The target was a bacteriocin immunity protein from Lactococcus, or possibly one domain of it: MDDKSKELYNMLDSAYNDPEIKGEKELTDLILSAADKLEKECDYVAVISDLSRGISKYYMSHKILPEKMGNIYDYIKPDVAHHQLDSKLLRDQAVASGLMASSYIF

The starting binder was a nanobody of 117 residues: EVQLVESGGGLVQTGGSLRLSCTASGSISSFFLMGWYRQVPGTQYELVAGIFDAGIIVYEDSVKGRFTISRDNAKNTLYLQMNSLKPEDTGMYYCAGHNLHTGYESWGQGTQVTVSS

A model of the two together, with the target as the first chain:
Amino acid sequence: MDDKSKELYNMLDSAYNDPEIKGEKELTDLILSAADKLEKECDYVAVISDLSRGISKYYMSHKILPEKMGNIYDYIKPDVAHHQLDSKLLRDQAVASGLMASSYIF
Amino acid sequence: EVQLVESGGGLVQTGGSLRLSCTASGSISSFFLMGWYRQVPGTQYELVAGIFDAGIIVYEDSVKGRFTISRDNAKNTLYLQMNSLKPEDTGMYYCAGHNLHTGYESWGQGTQVTVSS
């Protein structure tokens, strides 16, 4: 596991044991899923994208986000945002060149 | 404190289109989440579409494929393109921005959308 994955894993472990999160099954399931994928050395960008989406979905349903979940969101945000920008840039370049004119890709 | 002002509402027939704009007095990139909410009289506010500062976009199920949220950070403006409008889309539409760490929320005054049959 690389340094980013190790740090994220430690943050997930800390959040899992937080009293404000322990009773929130949706959050604990999300944490455990992300931690398992990091241990199995799944693609880091896929893990943080799923994690960011799960945190966002939780907020939309509950209108509140426990502090440690917010800290995790902030930690992964630069790499999630960078991936979103790179995907958009590649799609825009492909459309300009005509390579992907028949499909919609992020 | 960022102030939000909506525009672009109006009366439109079923099947029509509207484009809502939400102009901010300051940088919209400081919001954790910006979104469009609607309220039909006698109901609670419902999120229609949201865009997170990390770029994740969410839609309420009933508007997927018909509505598109977007933002232009250079213009400090959030948009909602509404196509294939239905009478059930009628309501007051609010732009809102949420700051994660301060708990700060900024809400516009709303713009009315009325879809006639």
């Amino acid at each position: 596991m690389d340094d980013k994955s190790k740090e994220l894993y430690n943050m997930l472990d800390s959040a899992y044991n937080d009293p404000e999160i322990k009773g929130e099954k949706e959050l604990t399931d999300l944490i455990l899923s992300a931690a398992d994928k990091l241990e199995k050395e799944c693609d880091y960008v896929a893990v943080i994208s799923d994690l960011s989406r799960g945190i966002s979905k939780y907020y939309m349903s509950h209108k509140i986000l426990p502090e440690k979940m917010g800290n995790i969101y902030d930690y992964i945000k630069p790499d999630v945002a960078h991936h979103q920008l790179d995907s958009k840039l590649l799609r825009d370049q492909a459309v300009a060149s005509g390579l992907m004119a028949s499909s919609y890709i992020f | 404190e960022v102030q939000l002002v909506e525009s672009g509402g109006g009366l439109v027939q079923t099947g029509g289109s509207l484009r809502l704009s939400c102009t901010a007095s300051g940088s919209i990139s400081s919001f954790f989440l910006m979104g469009w909410y609607r309220q039909v009289p006698g109901t609670q506010y419902e999120l229609v579409a949201g865009i997170f500062d990390a770029g994740i976009i969410v839609y309420e199920d009933s508007v997927k494929g018909r509505f598109t949220i977007s933002r232009d950070n250079a213009k400090n403006t959030l948009y909602l393109q509404m196509n294939s409008l239905k009478p059930e889309d009628t309501g007051m539409y609010y732009c809102a921005g949420h700051n994660l760490h301060t708990g700060y929320e900024s809400w516009g005054q709303g713009t009315q959308v009325t879809v006639s049959s």

The site was largely helical. With each chain numbered sequentially, binder F32, L33, L47, F52 and V58 covered a hydrophobic patch formed by target Y59, M60 and Y73, while binder D53 and H101 met the charged target residues K77 and D74. All structures and outcomes here came from computational prediction, and binding was never measured.

The first mutant combined M to V at position 34 in CDR1 with G to L at position 55 in CDR2. Neither original residue had a stable contact with the target. Predicted affinity was higher, and this became the current lead. The nanobody adopted a different pose, with L55 against target A81 and Q84 and V34 grazing target M60. Added nonpolar contact may have helped, although the two edits could not be separated.

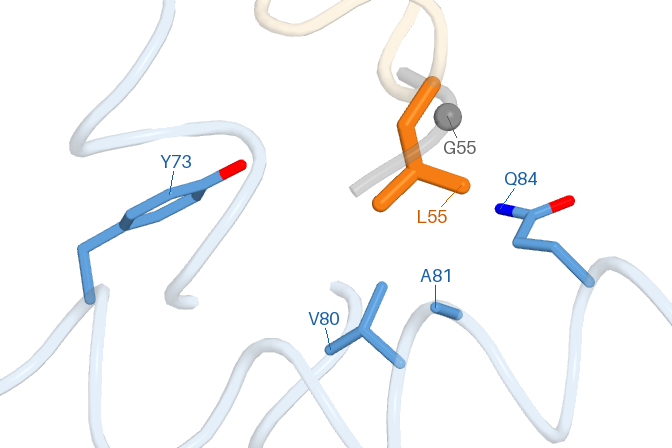
G to L at position 55 is shown with the old residue in gray, the new in orange, and target Y73, V80, A81 and Q84 in blue. Throughout, dashed lines are the polar contacts of just the one model drawn; the discussion ignores those that don't recur across predictions.

D to S at position 53 removed a carboxylate that formed a salt bridge with target K77, from a residue that also lay against target Y73 and hydrogen-bonded to it. The calculation strongly disfavored the edit, and it was dropped. No reliable pose emerged, suggesting that this version of CDR2 depended on interactions that a short, neutral serine could not supply.

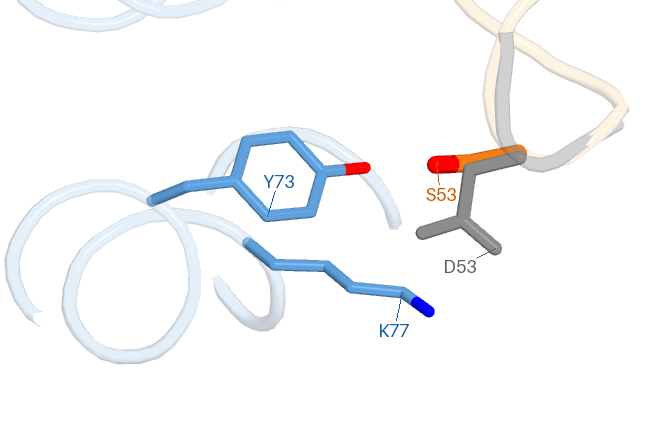
D to S at position 53 is overlaid on the earlier pose, beside target Y73 and K77.

G to M at position 35 placed a long side chain where glycine had only brushed target M60. The result was a poorer predicted binder, so glycine stayed. In a shifted pose, binder M35 and V58 met target M60, and binder H98 engaged target Y59. However, binder F52 lost target M60, V58 lost target R53, and D61 lost its salt bridge to target K57. The losses apparently outweighed the gains.

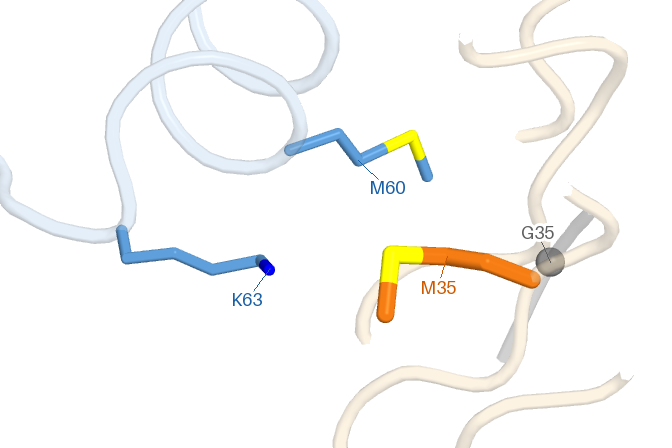
G to M at position 35 appears with target M60 and K63.

Three CDR2 edits came together: D to S at position 53, L to G at position 55 and I to V at position 56. D53 had held target Y73 and K77, L55 had touched target A81 and Q84, and I56 had rested on target S52, R53, S56 and Y73. The calculation favored this mutant, which became the current lead. In its new pose, V56 contacted target R53, S56 and F106, while S53 and G55 made only glancing contacts. The serine that had been so costly alone was now tolerated, perhaps because smaller neighbors let the loop settle without the salt bridge.

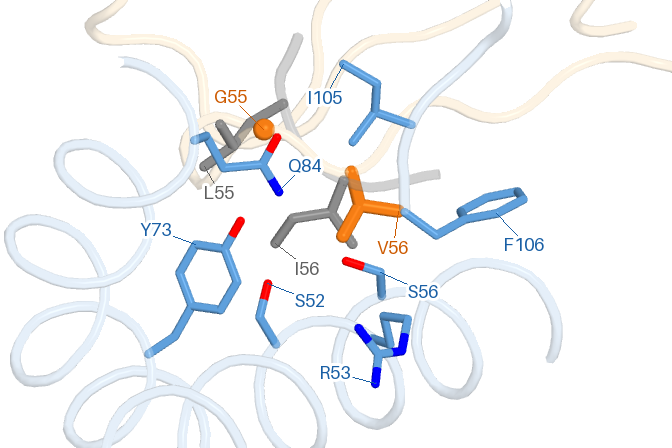
I to V at position 56 and L to G at position 55 are shown with target residues including R53, S56, Q84 and F106.

G to F at position 55 replaced the restored glycine, which just reached target Q84. Predicted affinity was far lower, and the edit was discarded. The complex was no longer well defined. Since leucine had been accepted here earlier, the difficulty may have been specific to the rigid ring or the new pose.

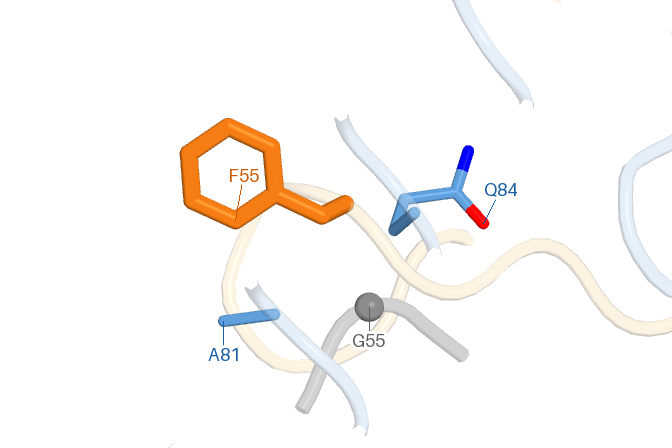
G to F at position 55 appears with target A81 and Q84.

Another mutant paired F to W at position 32 with S to R at position 53. F32 had nestled among target Y59, L65 and Y73, and S53 had skimmed target Y73 and K77. The predicted effect was strongly negative, leaving the lead unchanged. The nanobody could not be placed reliably. Tryptophan may have been too large, or arginine may have been repelled by target K77.

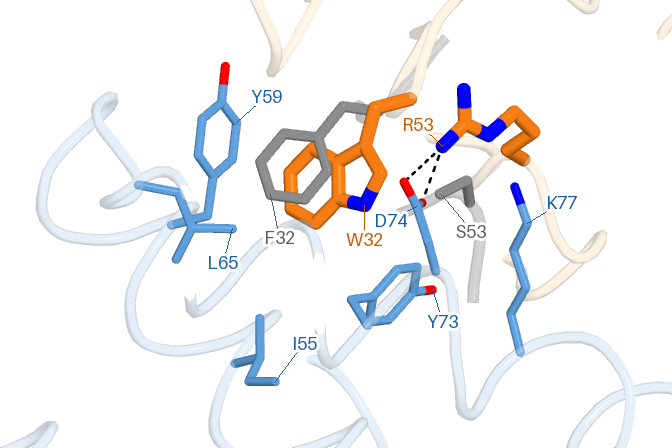
F to W at position 32 and S to R at position 53 are drawn with target residues including Y59, L65, Y73 and K77.

In CDR3, N to R at position 99 altered a residue with no persistent target contact. This was a better predicted binder and became the current lead. R99 made no lasting contact either, but binder L100 gained target Y73 and binder H101 gained target N71. The benefit was plausibly indirect, through the positioning of the loop.

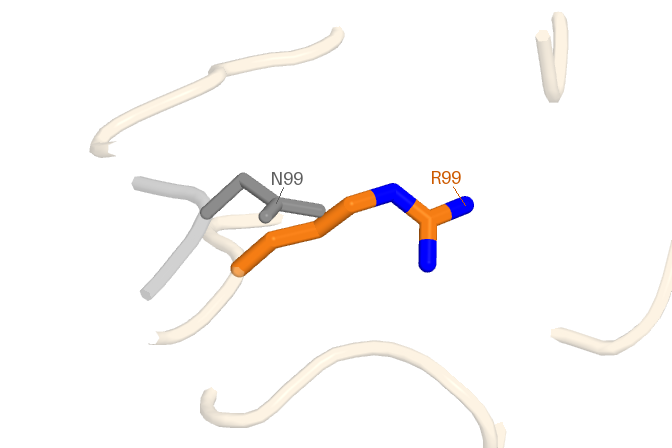
N to R at position 99 is shown with no target residue near enough to draw.

A to T at position 54 enlarged a residue that sat against target Y73 and V80, its backbone hydrogen-bonded to that tyrosine. The edit was expected to hurt and was not kept. Threonine preserved those interactions, added hydrogen bonds to target S52 and Y73, and reached target K77. The contacts did not explain the loss, though burying a hydroxyl can cost more than its hydrogen bonds repay.

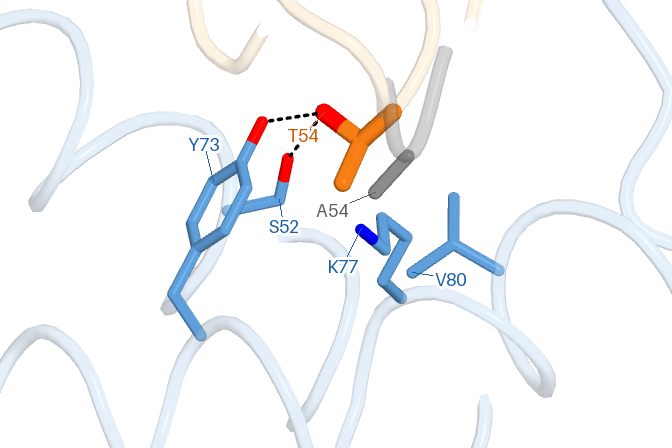
A to T at position 54 appears with target S52, Y73, K77 and V80.

F to V at position 32 was combined with S to W at position 53 and Y to Q at position 59. F32 had contacted target Y59, L65 and Y73, S53 had lightly touched target Y73 and K77, and the binder's own Y59 had no regular partner. The calculation heavily disfavored the set, and the lead stood. No dependable pose remained, possibly through lost aromatic packing or crowding by tryptophan.

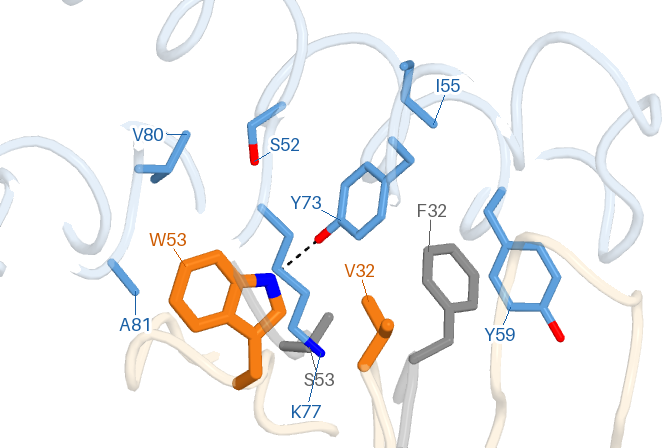
S to W at position 53 and F to V at position 32 are shown with target residues including Y59, Y73 and K77.

A to I at position 54 put a larger, purely nonpolar group in alanine's place against target Y73 and V80. Predicted affinity was much lower, and alanine was retained. The binding geometry became uncertain. Together with the threonine result, this suggested too little room for a branched side chain, whatever its polarity.

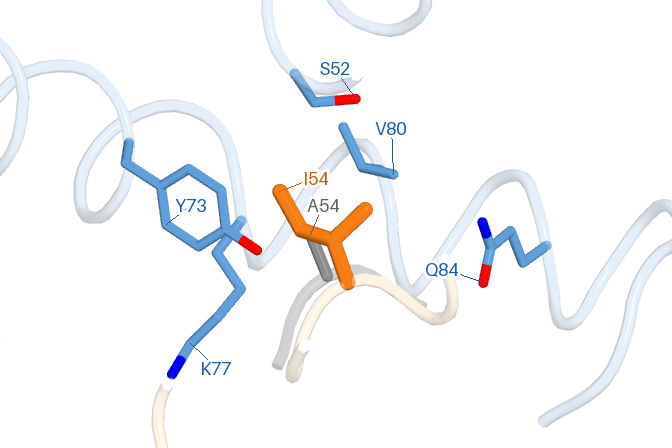
A to I at position 54 appears with target S52, Y73, K77, V80 and Q84.

The next mutant joined A to F at position 54 with L to H at position 100. A54 had adjoined target Y73 and V80, and L100 had covered target G70 and Y73. The pair was expected to hurt greatly and was set aside. No convincing complex was modelled. Crowding at position 54 was a likely cause, but the more polar histidine could also have contributed.

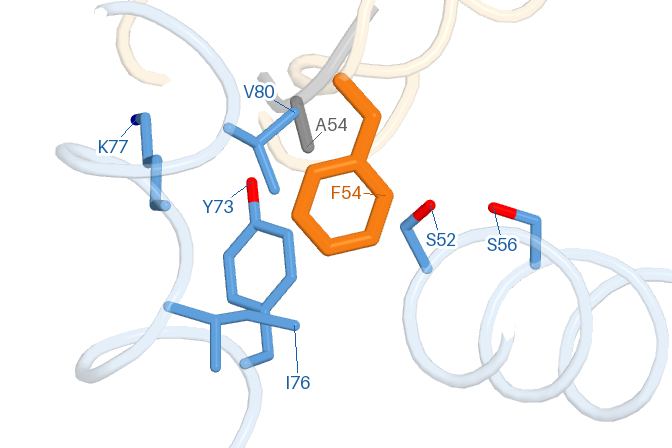
A to F at position 54 is drawn with target residues including S52, Y73 and V80.

F to M at position 32 came with H to R at position 101. F32 had lain against target Y59, L65 and Y73, while H101 had touched target G70 and N71 and hydrogen-bonded to target D74. A far poorer predicted binder resulted, and neither edit was kept. Its placement was unresolved. Both edits exchanged a ring for a flexible chain, which may have spoiled the fit even though arginine can pair with aspartate.

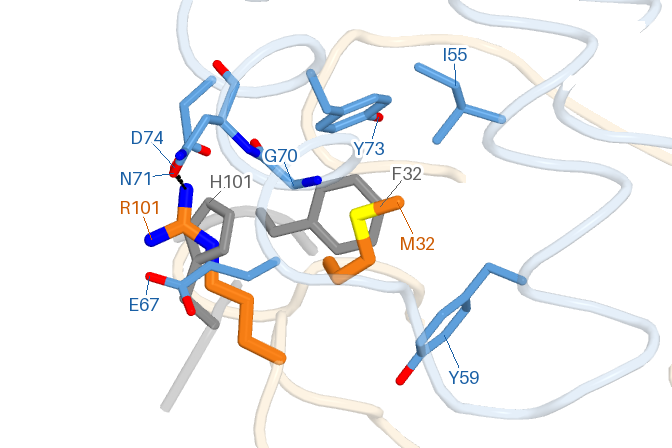
H to R at position 101 and F to M at position 32 appear with target residues including Y59, N71, Y73 and D74.

F to D at position 52 and I to P at position 57 were made together. F52 had spanned target S56, Y59 and M60, whereas I57 had no consistent contact. The predicted effect was sharply negative, so the lead was unchanged. The pose could not be trusted. A charge on the hydrophobic patch, or a backbone distorted by proline, could account for this.

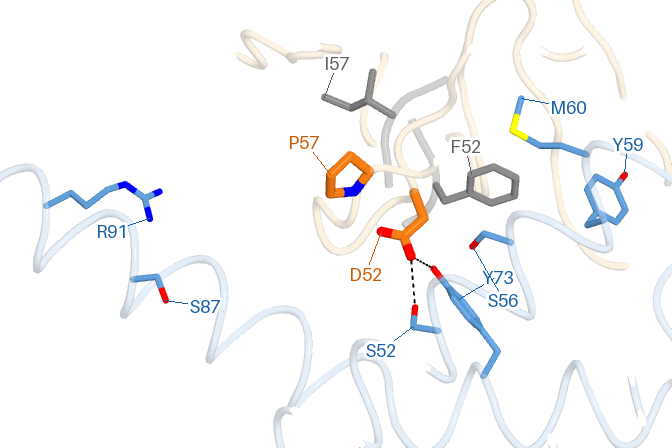
F to D at position 52 and I to P at position 57 are shown with target residues including S56, Y59 and M60.

S to L at position 53 and H to L at position 98 replaced two polar residues in marginal contact, the first with target Y73 and K77 and the second with target Y59. Predicted affinity was far lower, and both were dropped. No clear binding mode appeared. Such light contacts offered little explanation, although either residue may have supported its loop's shape.

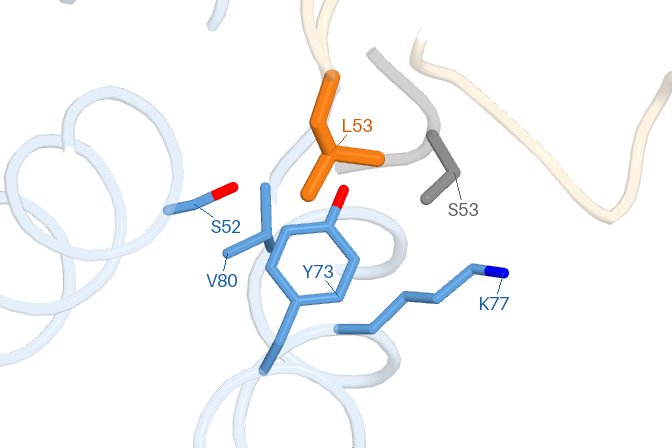
S to L at position 53 appears with target S52, Y73, K77 and V80.

F to V at position 52 and V to W at position 58 redistributed bulk around target M60, which both residues had touched. F52 had also met target S56 and Y59. The mutant was strongly disfavored by the calculation and discarded. It lacked a credible pose, suggesting that a ring at position 58 either could not replace the one at 52 or was itself an obstruction.

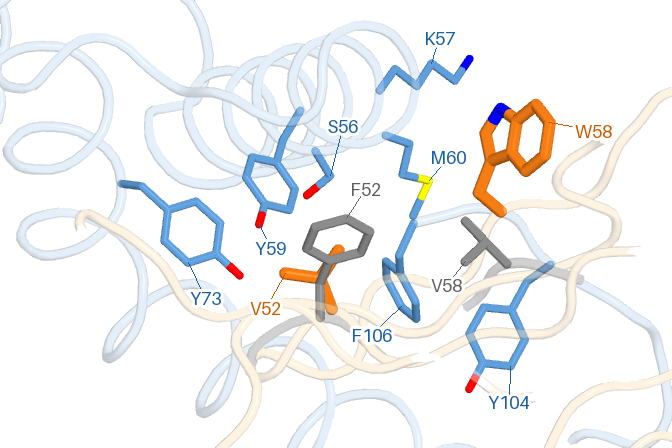
F to V at position 52 and V to W at position 58 are drawn with target residues including S56, Y59 and M60.

V to I at position 58 added one carbon to a side chain resting on target M60. The predicted effect was negative, and valine stayed. Isoleucine kept that contact in a shifted pose, where binder A54 gained target K77 and binder L100 gained target L65. These gains did not explain the result, but the extra bulk may have displaced the nanobody from a better fit.

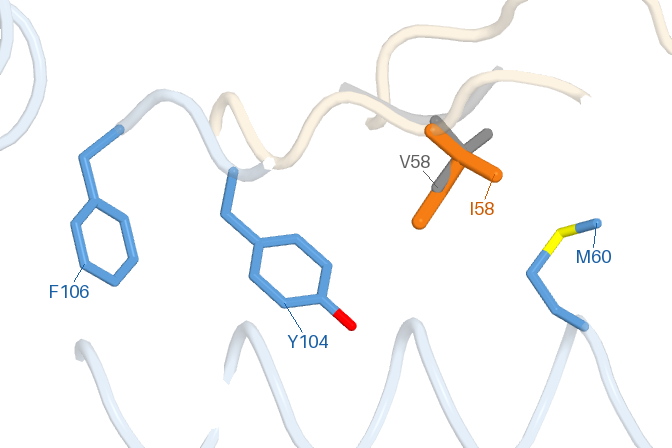
V to I at position 58 appears with target M60, Y104 and F106.

F to L at position 52 was combined with I to V at position 57 and L to T at position 100. F52 had covered target S56, Y59 and M60, L100 had met target G70 and Y73, and I57 had no stable partner. These edits were expected to hurt severely and were not adopted. No settled pose was found, perhaps because two hydrophobic contacts had been trimmed at once.

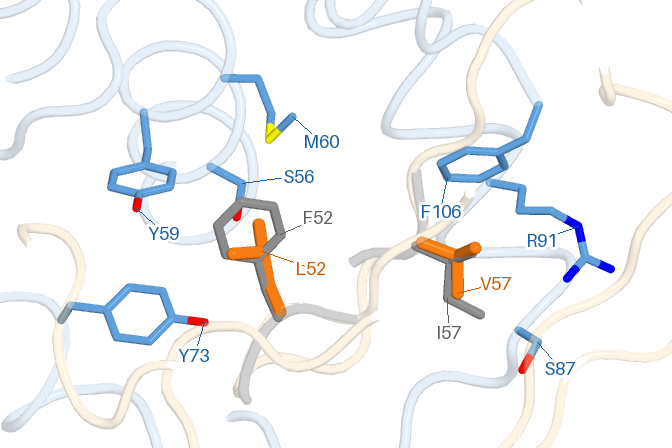
F to L at position 52 and I to V at position 57 are overlaid on the earlier pose, with target residues including S56, Y59 and M60.

The best design overall carried M to V at position 34, D to S at position 53, I to V at position 56 and N to R at position 99. It was a far better predicted binder than the start, although confidence in its interface was only moderate. Its sequence was: EVQLVESGGGLVQTGGSLRLSCTASGSISSFFLVGWYRQVPGTQYELVAGIFSAGVIVYEDSVKGRFTISRDNAKNTLYLQMNSLKPEDTGMYYCAGHRLHTGYESWGQGTQVTVSS

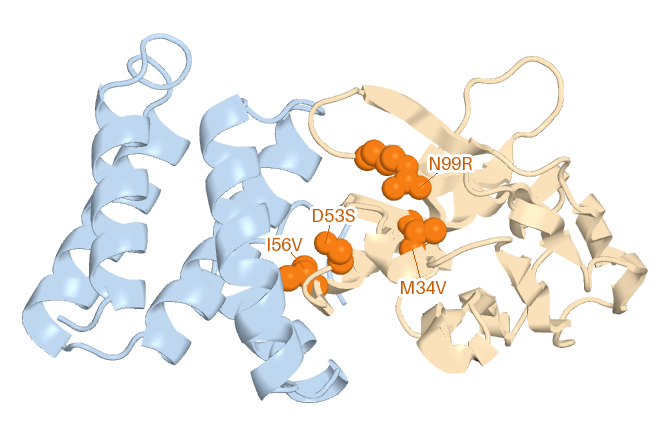
The whole complex shows the target in pale blue, the binder in pale orange, and side chains changed from the start as orange spheres.

Against this target, the predictions favored close hydrophobic cover of target Y59, M60 and Y73. Binder F32 and F52 supplied aromatic rings, supported by aliphatic L33, L47, V58 and L100, while V56 lay against target R53 and S56. Hydrogen bonds ran from the backbone of binder A54 to target Y73 and from binder H101 to target D74. Every mutant altering position 32, 52, 100 or 101 was strongly disfavored, though none isolated a single edit. The preferred CDR2 had small residues together at positions 53 to 56, and arginine at position 99 appeared to help indirectly. In that setting, the predictions argued against enlarging positions 54, 55 or 58, as they had earlier for position 35, even where the larger residue brought new contacts.